Varying an antibody against Cas2

The target is the bacterial CRISPR-associated endoribonuclease Cas2: MRGKPLRYVICYDIPDDKRRIKVARCLDGYGDRVQFSVFEALIDNTLMERLAGELEELIDEAEDSVRIYPMCSSCAAKVRKLGVMQPGPEVGEEIVFIV

The starting binder is an antibody Fv, made of heavy chain (HC) and light chain (LC) variable domains: VH: EVQLVQSGAEVKKPGESLKISCKGSGYTFTYFLIAWVRQMPGKGLEWMGMIDADDSSIRYSPSFQGQVTISADKSITTAYLQWSSLKASDTAMYYCARVRPSVSHIYDYWGQGTLVTVSS VL: DIVMTQTPLSSPVTLGQPASISCRSSQSLVDKYGRNLLSWLQQRPGQPPRLLIYKASTRASGVPDRFSGSGAGTDFTLKISRVEAEDVGVYYCMQVLQYPHTFGGGTKVEIK

Numbering runs sequentially along each chain, and residues without an HC or LC prefix belong to Cas2. The site has a basic side, a helix bearing Lys18, Lys22 and Arg25, and an acidic side, running from helical Glu57 into a loop with Asp60, Glu61 and Glu63. Ile21, Cys26, Leu58 and Ala62 offer nonpolar surface.

Every structure and outcome here is computed, and none is measured in a laboratory. Each step makes replacements in the template, the best design so far.

Step 1 is LC Tyr33Lys, and its predicted effect on affinity is severely detrimental. In CDR-L1, the tyrosine lies against Ala62 and Glu63 and hydrogen-bonds to the latter. Lysine might seem suited to an acidic loop, but the variant cannot be placed reliably, suggesting that charge is no substitute for the ring.

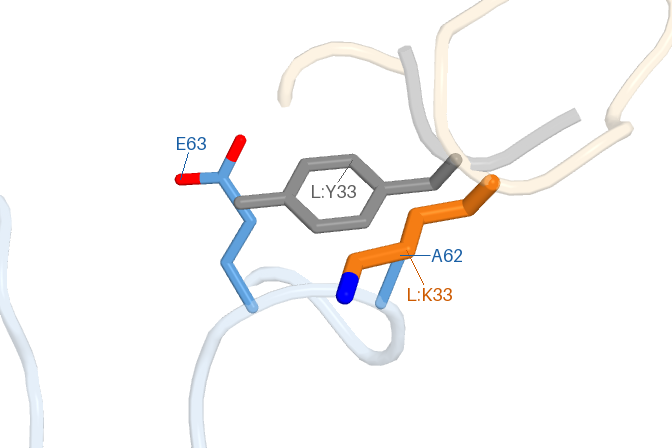
LC Tyr33Lys beside Ala62 and Glu63, with the old side chain gray, the new one orange and target residues blue. Only one of the repeated predictions is pictured each time, with dashes for its possible hydrogen bonds; a bond that most other predictions lack is treated as absent in the text.

In step 2, the binder bearing HC Ser104Arg and LC Tyr33Ala is expected to engage Cas2 far less tightly than the template. The serine, in CDR-H3, only grazes Asp60 and Glu61, while alanine removes the tyrosine's ring and hydroxyl. That loss is a plausible cause, although no dependable structure emerges and the arginine may contribute.

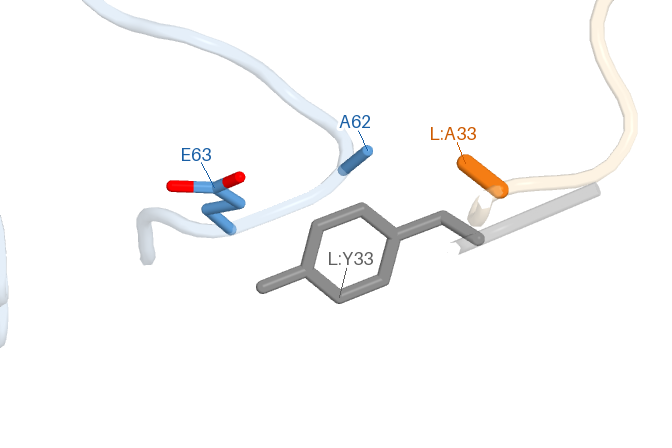
LC Tyr33Ala beside Ala62 and Glu63.

In step 3, the computed outcome of HC Phe32Arg is a large loss of engagement. This CDR-H1 phenylalanine rests on Glu57. Arginine could in principle pair with that glutamate, yet the variant has no well-defined binding mode, so packing probably matters more here.

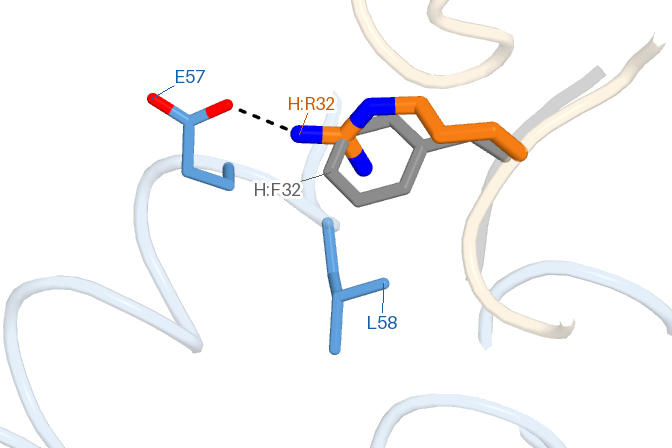
HC Phe32Arg with Glu57 and Leu58.

Step 4 builds HC Arg100Tyr and LC Arg35Lys into the template, giving a much weaker predicted binder. HC Arg100, in CDR-H3, lies along Glu57, while LC Arg35, in CDR-L1, forms salt bridges with Asp60 and Glu61 and touches Ala62. Lysine keeps the charge but lacks the broad guanidinium group that can span neighboring carboxylates. The new contacts are uncertain, and neither replacement can be singled out.

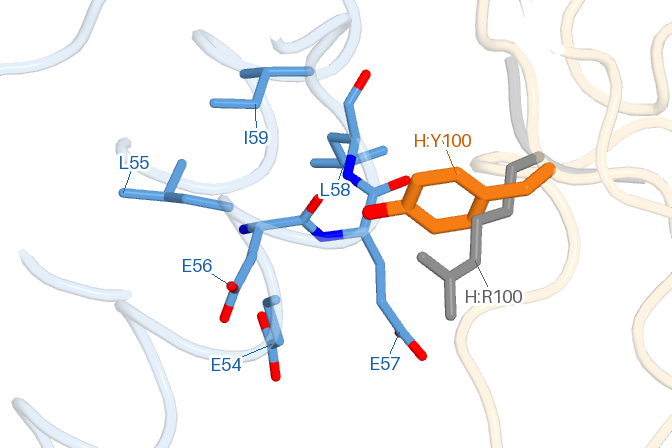
HC Arg100Tyr, overlaid on the template's pose, near Glu56, Glu57 and Leu58.

According to the prediction for step 5, HC Tyr31Thr with HC Ser102Arg binds far worse than the template. The CDR-H1 tyrosine covers Cys26 and Leu58, and the CDR-H3 serine fits against Asp60 with a hydrogen bond. Threonine may be too short and arginine too bulky, but there is no trustworthy complex to show it.

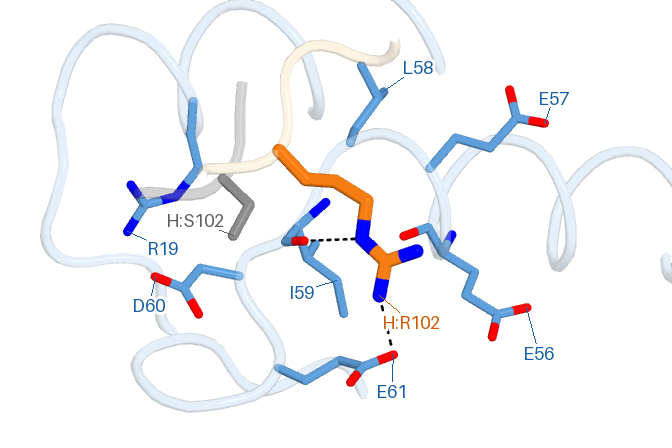
HC Ser102Arg with Arg19 and the stretch from Glu56 to Glu61.

Step 6 pairs HC Ser102Pro with LC Tyr33Asp, and the expected effect on affinity is strongly detrimental. Proline cannot donate the serine's hydrogen bond to Asp60, and aspartate would bring negative charge toward Glu63. Either could explain why the modelled binder finds no settled position.

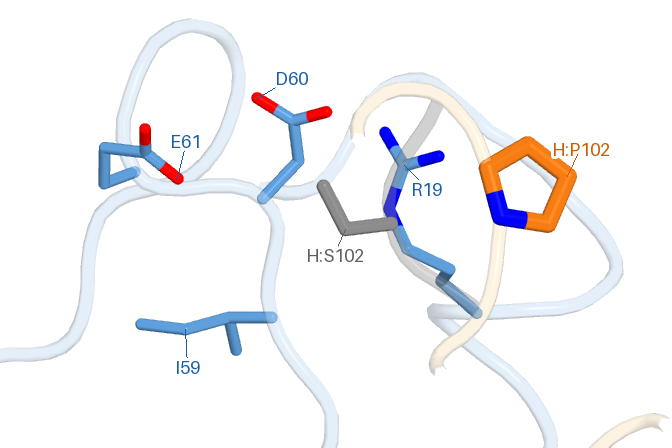
HC Ser102Pro, overlaid on the template's pose, near Arg19, Ile59, Asp60 and Glu61.

In step 7, the binder bearing HC Ser57Asp and HC Val103Lys is predicted to engage Cas2 far more tightly than the template. In CDR-H2, the serine's hydrogen bond to Lys18 becomes a salt bridge. In CDR-H3, lysine keeps the valine's backbone hydrogen bond to Asp60 and reaches Glu63, adding packing and a salt bridge. Nearby, HC Tyr31 takes over a backbone hydrogen bond to Lys22 from HC Thr30 and also bonds to the Cys26 backbone. Each new charge complements its side of the site, though their shares of the gain are unknown. Both enter the template.

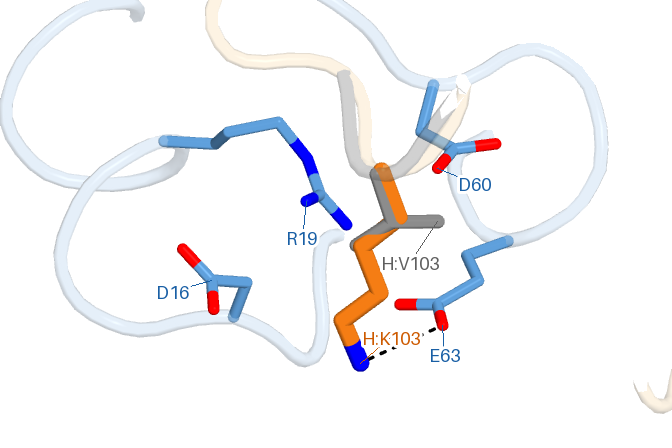
HC Val103Lys with Asp16, Arg19, Asp60 and Glu63.

In step 8, the modelled outcome of LC Arg35Ile is a large loss of engagement. The arginine pairs with Asp60 and rests on Ala62, whereas isoleucine forms no salt bridge and scarcely reaches Ala62. This position appears to need a long, positive side chain.

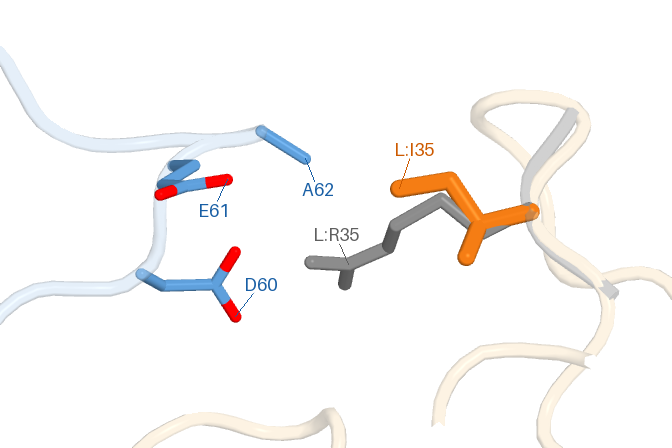
LC Arg35Ile with Asp60, Glu61 and Ala62.

Step 9 introduces HC Thr30Tyr and HC Ser102Arg, and the variant is by far the weaker predicted binder, with no reliable placement. The CDR-H1 threonine only brushes Lys22, while the serine holds Asp60. Since step 5 shares this arginine, crowding near Asp60 is a reasonable suspicion, but neither step isolates it.

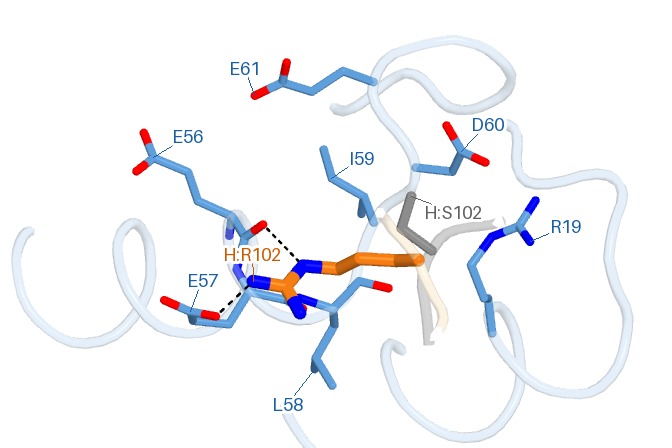
HC Ser102Arg among Arg19, Glu57, Asp60 and their neighbors.

In step 10, the HC Tyr31Met variant is predicted to bind about as well as the template. Methionine gives up the hydrogen bonds to Lys22 and Cys26, but still covers Cys26 and Leu58 and now meets Arg25. Nonpolar packing apparently suffices here without an aromatic ring. The template keeps its tyrosine.

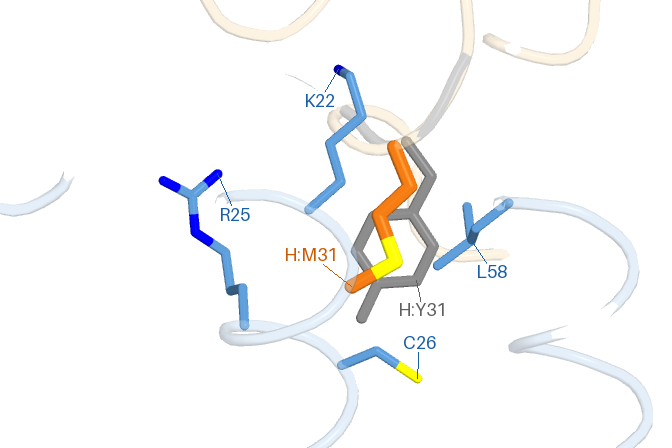
HC Tyr31Met with Lys22, Arg25, Cys26 and Leu58.

Step 11 combines HC Tyr31Ile with HC Phe32Glu, and the computed effect on affinity is sharply detrimental. The original rings together cover Cys26, Leu58 and Glu57. Glutamate would probably repel Glu57, and the β-branched isoleucine may fit poorly, but the complex is too uncertain to separate these explanations.

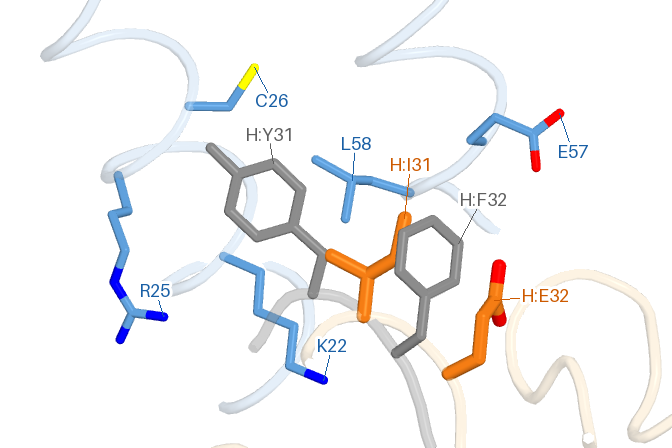
HC Tyr31Ile and HC Phe32Glu with Lys22, Arg25, Cys26, Glu57 and Leu58.

In step 12, the binder bearing HC Asp54Leu is expected to engage Cas2 more tightly than the template. This CDR-H2 position trades a salt bridge with Arg25 for packing against Lys18, Ile21 and Lys22, while HC Tyr31 and HC Phe32 extend their own contacts. Lysines have long hydrocarbon stems, and covering these along with Ile21 seems to be worth more than the lost ion pair. The leucine is carried forward.

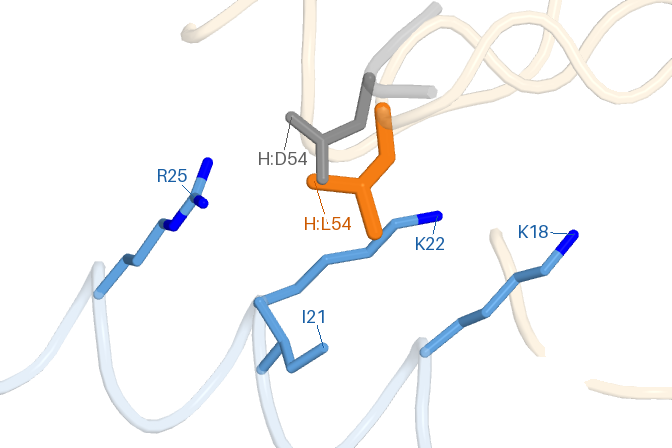
HC Asp54Leu with Lys18, Ile21, Lys22 and Arg25.

In step 13, the predicted outcome of HC Tyr31Leu with LC Arg35Glu is a large loss of engagement, leaving no credible bound structure. Leucine replaces a ring lying across Lys22, Arg25, Cys26 and Leu58, while glutamate reverses a charge that pairs with Asp60 and Glu61. Given steps 8 and 10, the reversal is the likelier cause.

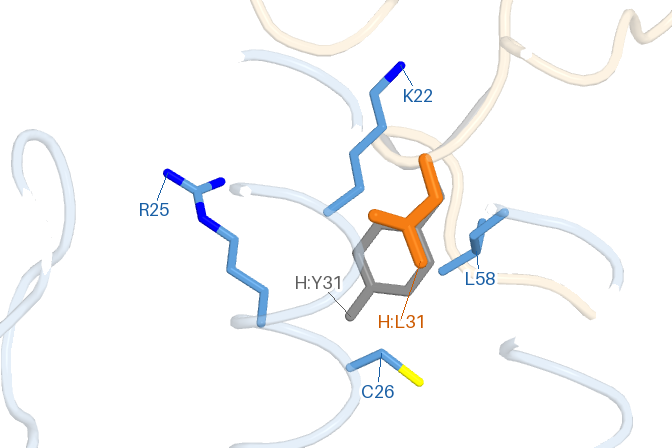
HC Tyr31Leu, overlaid on the template's pose, with Lys22, Arg25, Cys26 and Leu58.

Step 14 builds HC Leu54Ala and HC Lys103Tyr into the template, giving a weaker predicted binder. Alanine retains only a glancing contact with Lys22 from the leucine's patch. Tyrosine keeps the backbone bond to Asp60 and the packing against Glu63, and adds a hydrogen bond to Asp16, but loses the Glu63 salt bridge. The new bond apparently cannot repay the combined losses.

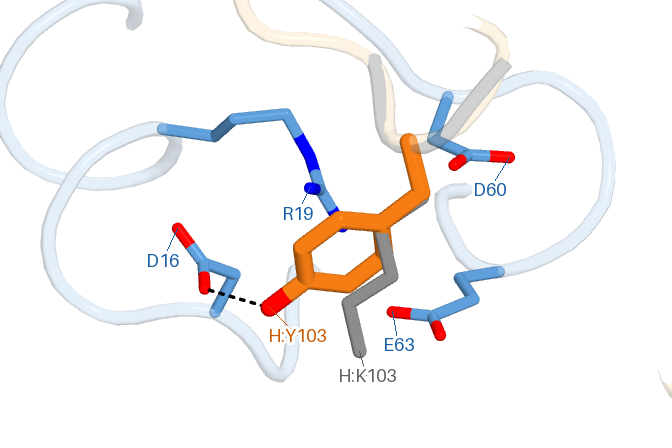
HC Lys103Tyr with Asp16, Arg19, Asp60 and Glu63.

According to the prediction for step 15, HC Arg100Lys binds worse than the template. Arginine lies against Glu57, which lysine hardly contacts, and HC Tyr31 also loses contacts with the basic helix. Since the charge is unchanged, arginine's reach and flat end probably make the difference.

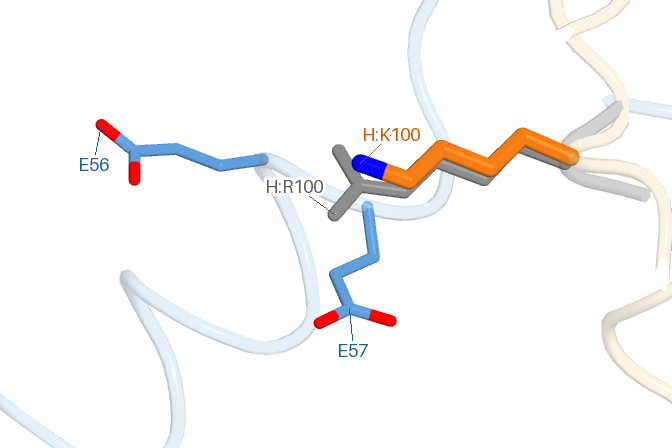
HC Arg100Lys with Glu56 and Glu57.

Step 16 pairs HC Thr30Glu with HC Tyr31Leu, and the expected effect on affinity is beneficial. Where threonine merely skims Lys22, glutamate forms a salt bridge with Arg25, which lost its acidic partner in step 12. Leucine sheds the tyrosine's hydrogen bonds but preserves its packing against Lys22, Arg25, Cys26 and Leu58. The salt bridge plausibly supplies the gain, despite framework HC Lys74 now lying near the like-charged Arg25, but neither replacement is tested alone. Both are kept.

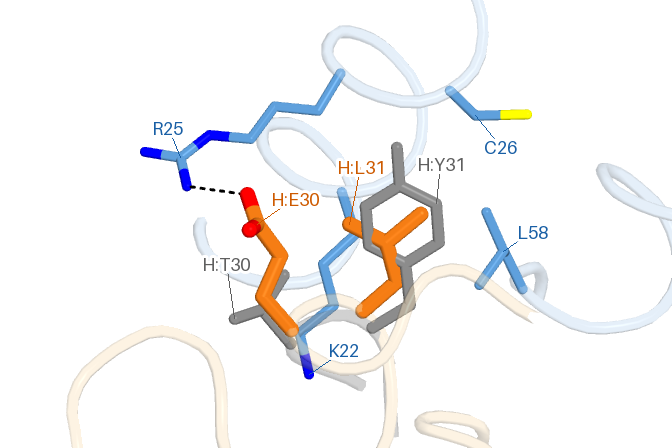
HC Thr30Glu and HC Tyr31Leu with Lys22, Arg25, Cys26 and Leu58.

The best design of the series carries HC Thr30Glu, HC Tyr31Leu, HC Asp54Leu, HC Ser57Asp and HC Val103Lys. Its interface is modelled with confidence, and it is predicted to bind far better than the start.

Its sequence is: VH: EVQLVQSGAEVKKPGESLKISCKGSGYTFELFLIAWVRQMPGKGLEWMGMIDALDSDIRYSPSFQGQVTISADKSITTAYLQWSSLKASDTAMYYCARVRPSKSHIYDYWGQGTLVTVSS VL: DIVMTQTPLSSPVTLGQPASISCRSSQSLVDKYGRNLLSWLQQRPGQPPRLLIYKASTRASGVPDRFSGSGAGTDFTLKISRVEAEDVGVYYCMQVLQYPHTFGGGTKVEIK

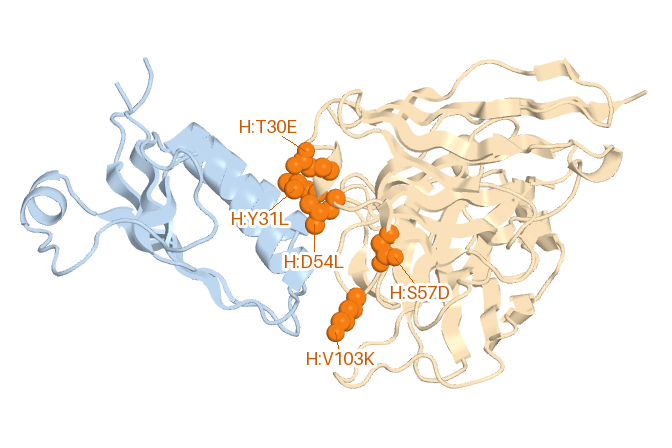
The whole final complex, with Cas2 pale blue, the binder pale orange and side chains that differ from the start as orange spheres.

On the basic side of Cas2, the predictions favor acids mixed with nonpolar bulk. HC Asp52, HC Asp55 and HC Asp57 gather around Lys18, with HC Asp52 also reaching Lys22, and HC Glu30 meets Arg25. HC position 54 does better with leucine than with another acid. HC position 31 accommodates tyrosine, methionine or leucine, each large enough to cover Cys26 and Leu58.

On the acidic side, they favor long positive side chains: HC Arg98 and HC Arg100 at Glu57, LC Arg35 and LC Lys55 at the Asp60 and Glu61 pair, and HC Lys103 at Glu63. They also favor keeping the rings of HC Phe32 and LC Tyr33 and the small, hydrogen-bonding HC Ser102. They argue against placing acids opposite this surface, replacing HC Arg100 or LC Arg35, and exchanging a well-packed ring for a charge simply because an opposite charge lies nearby.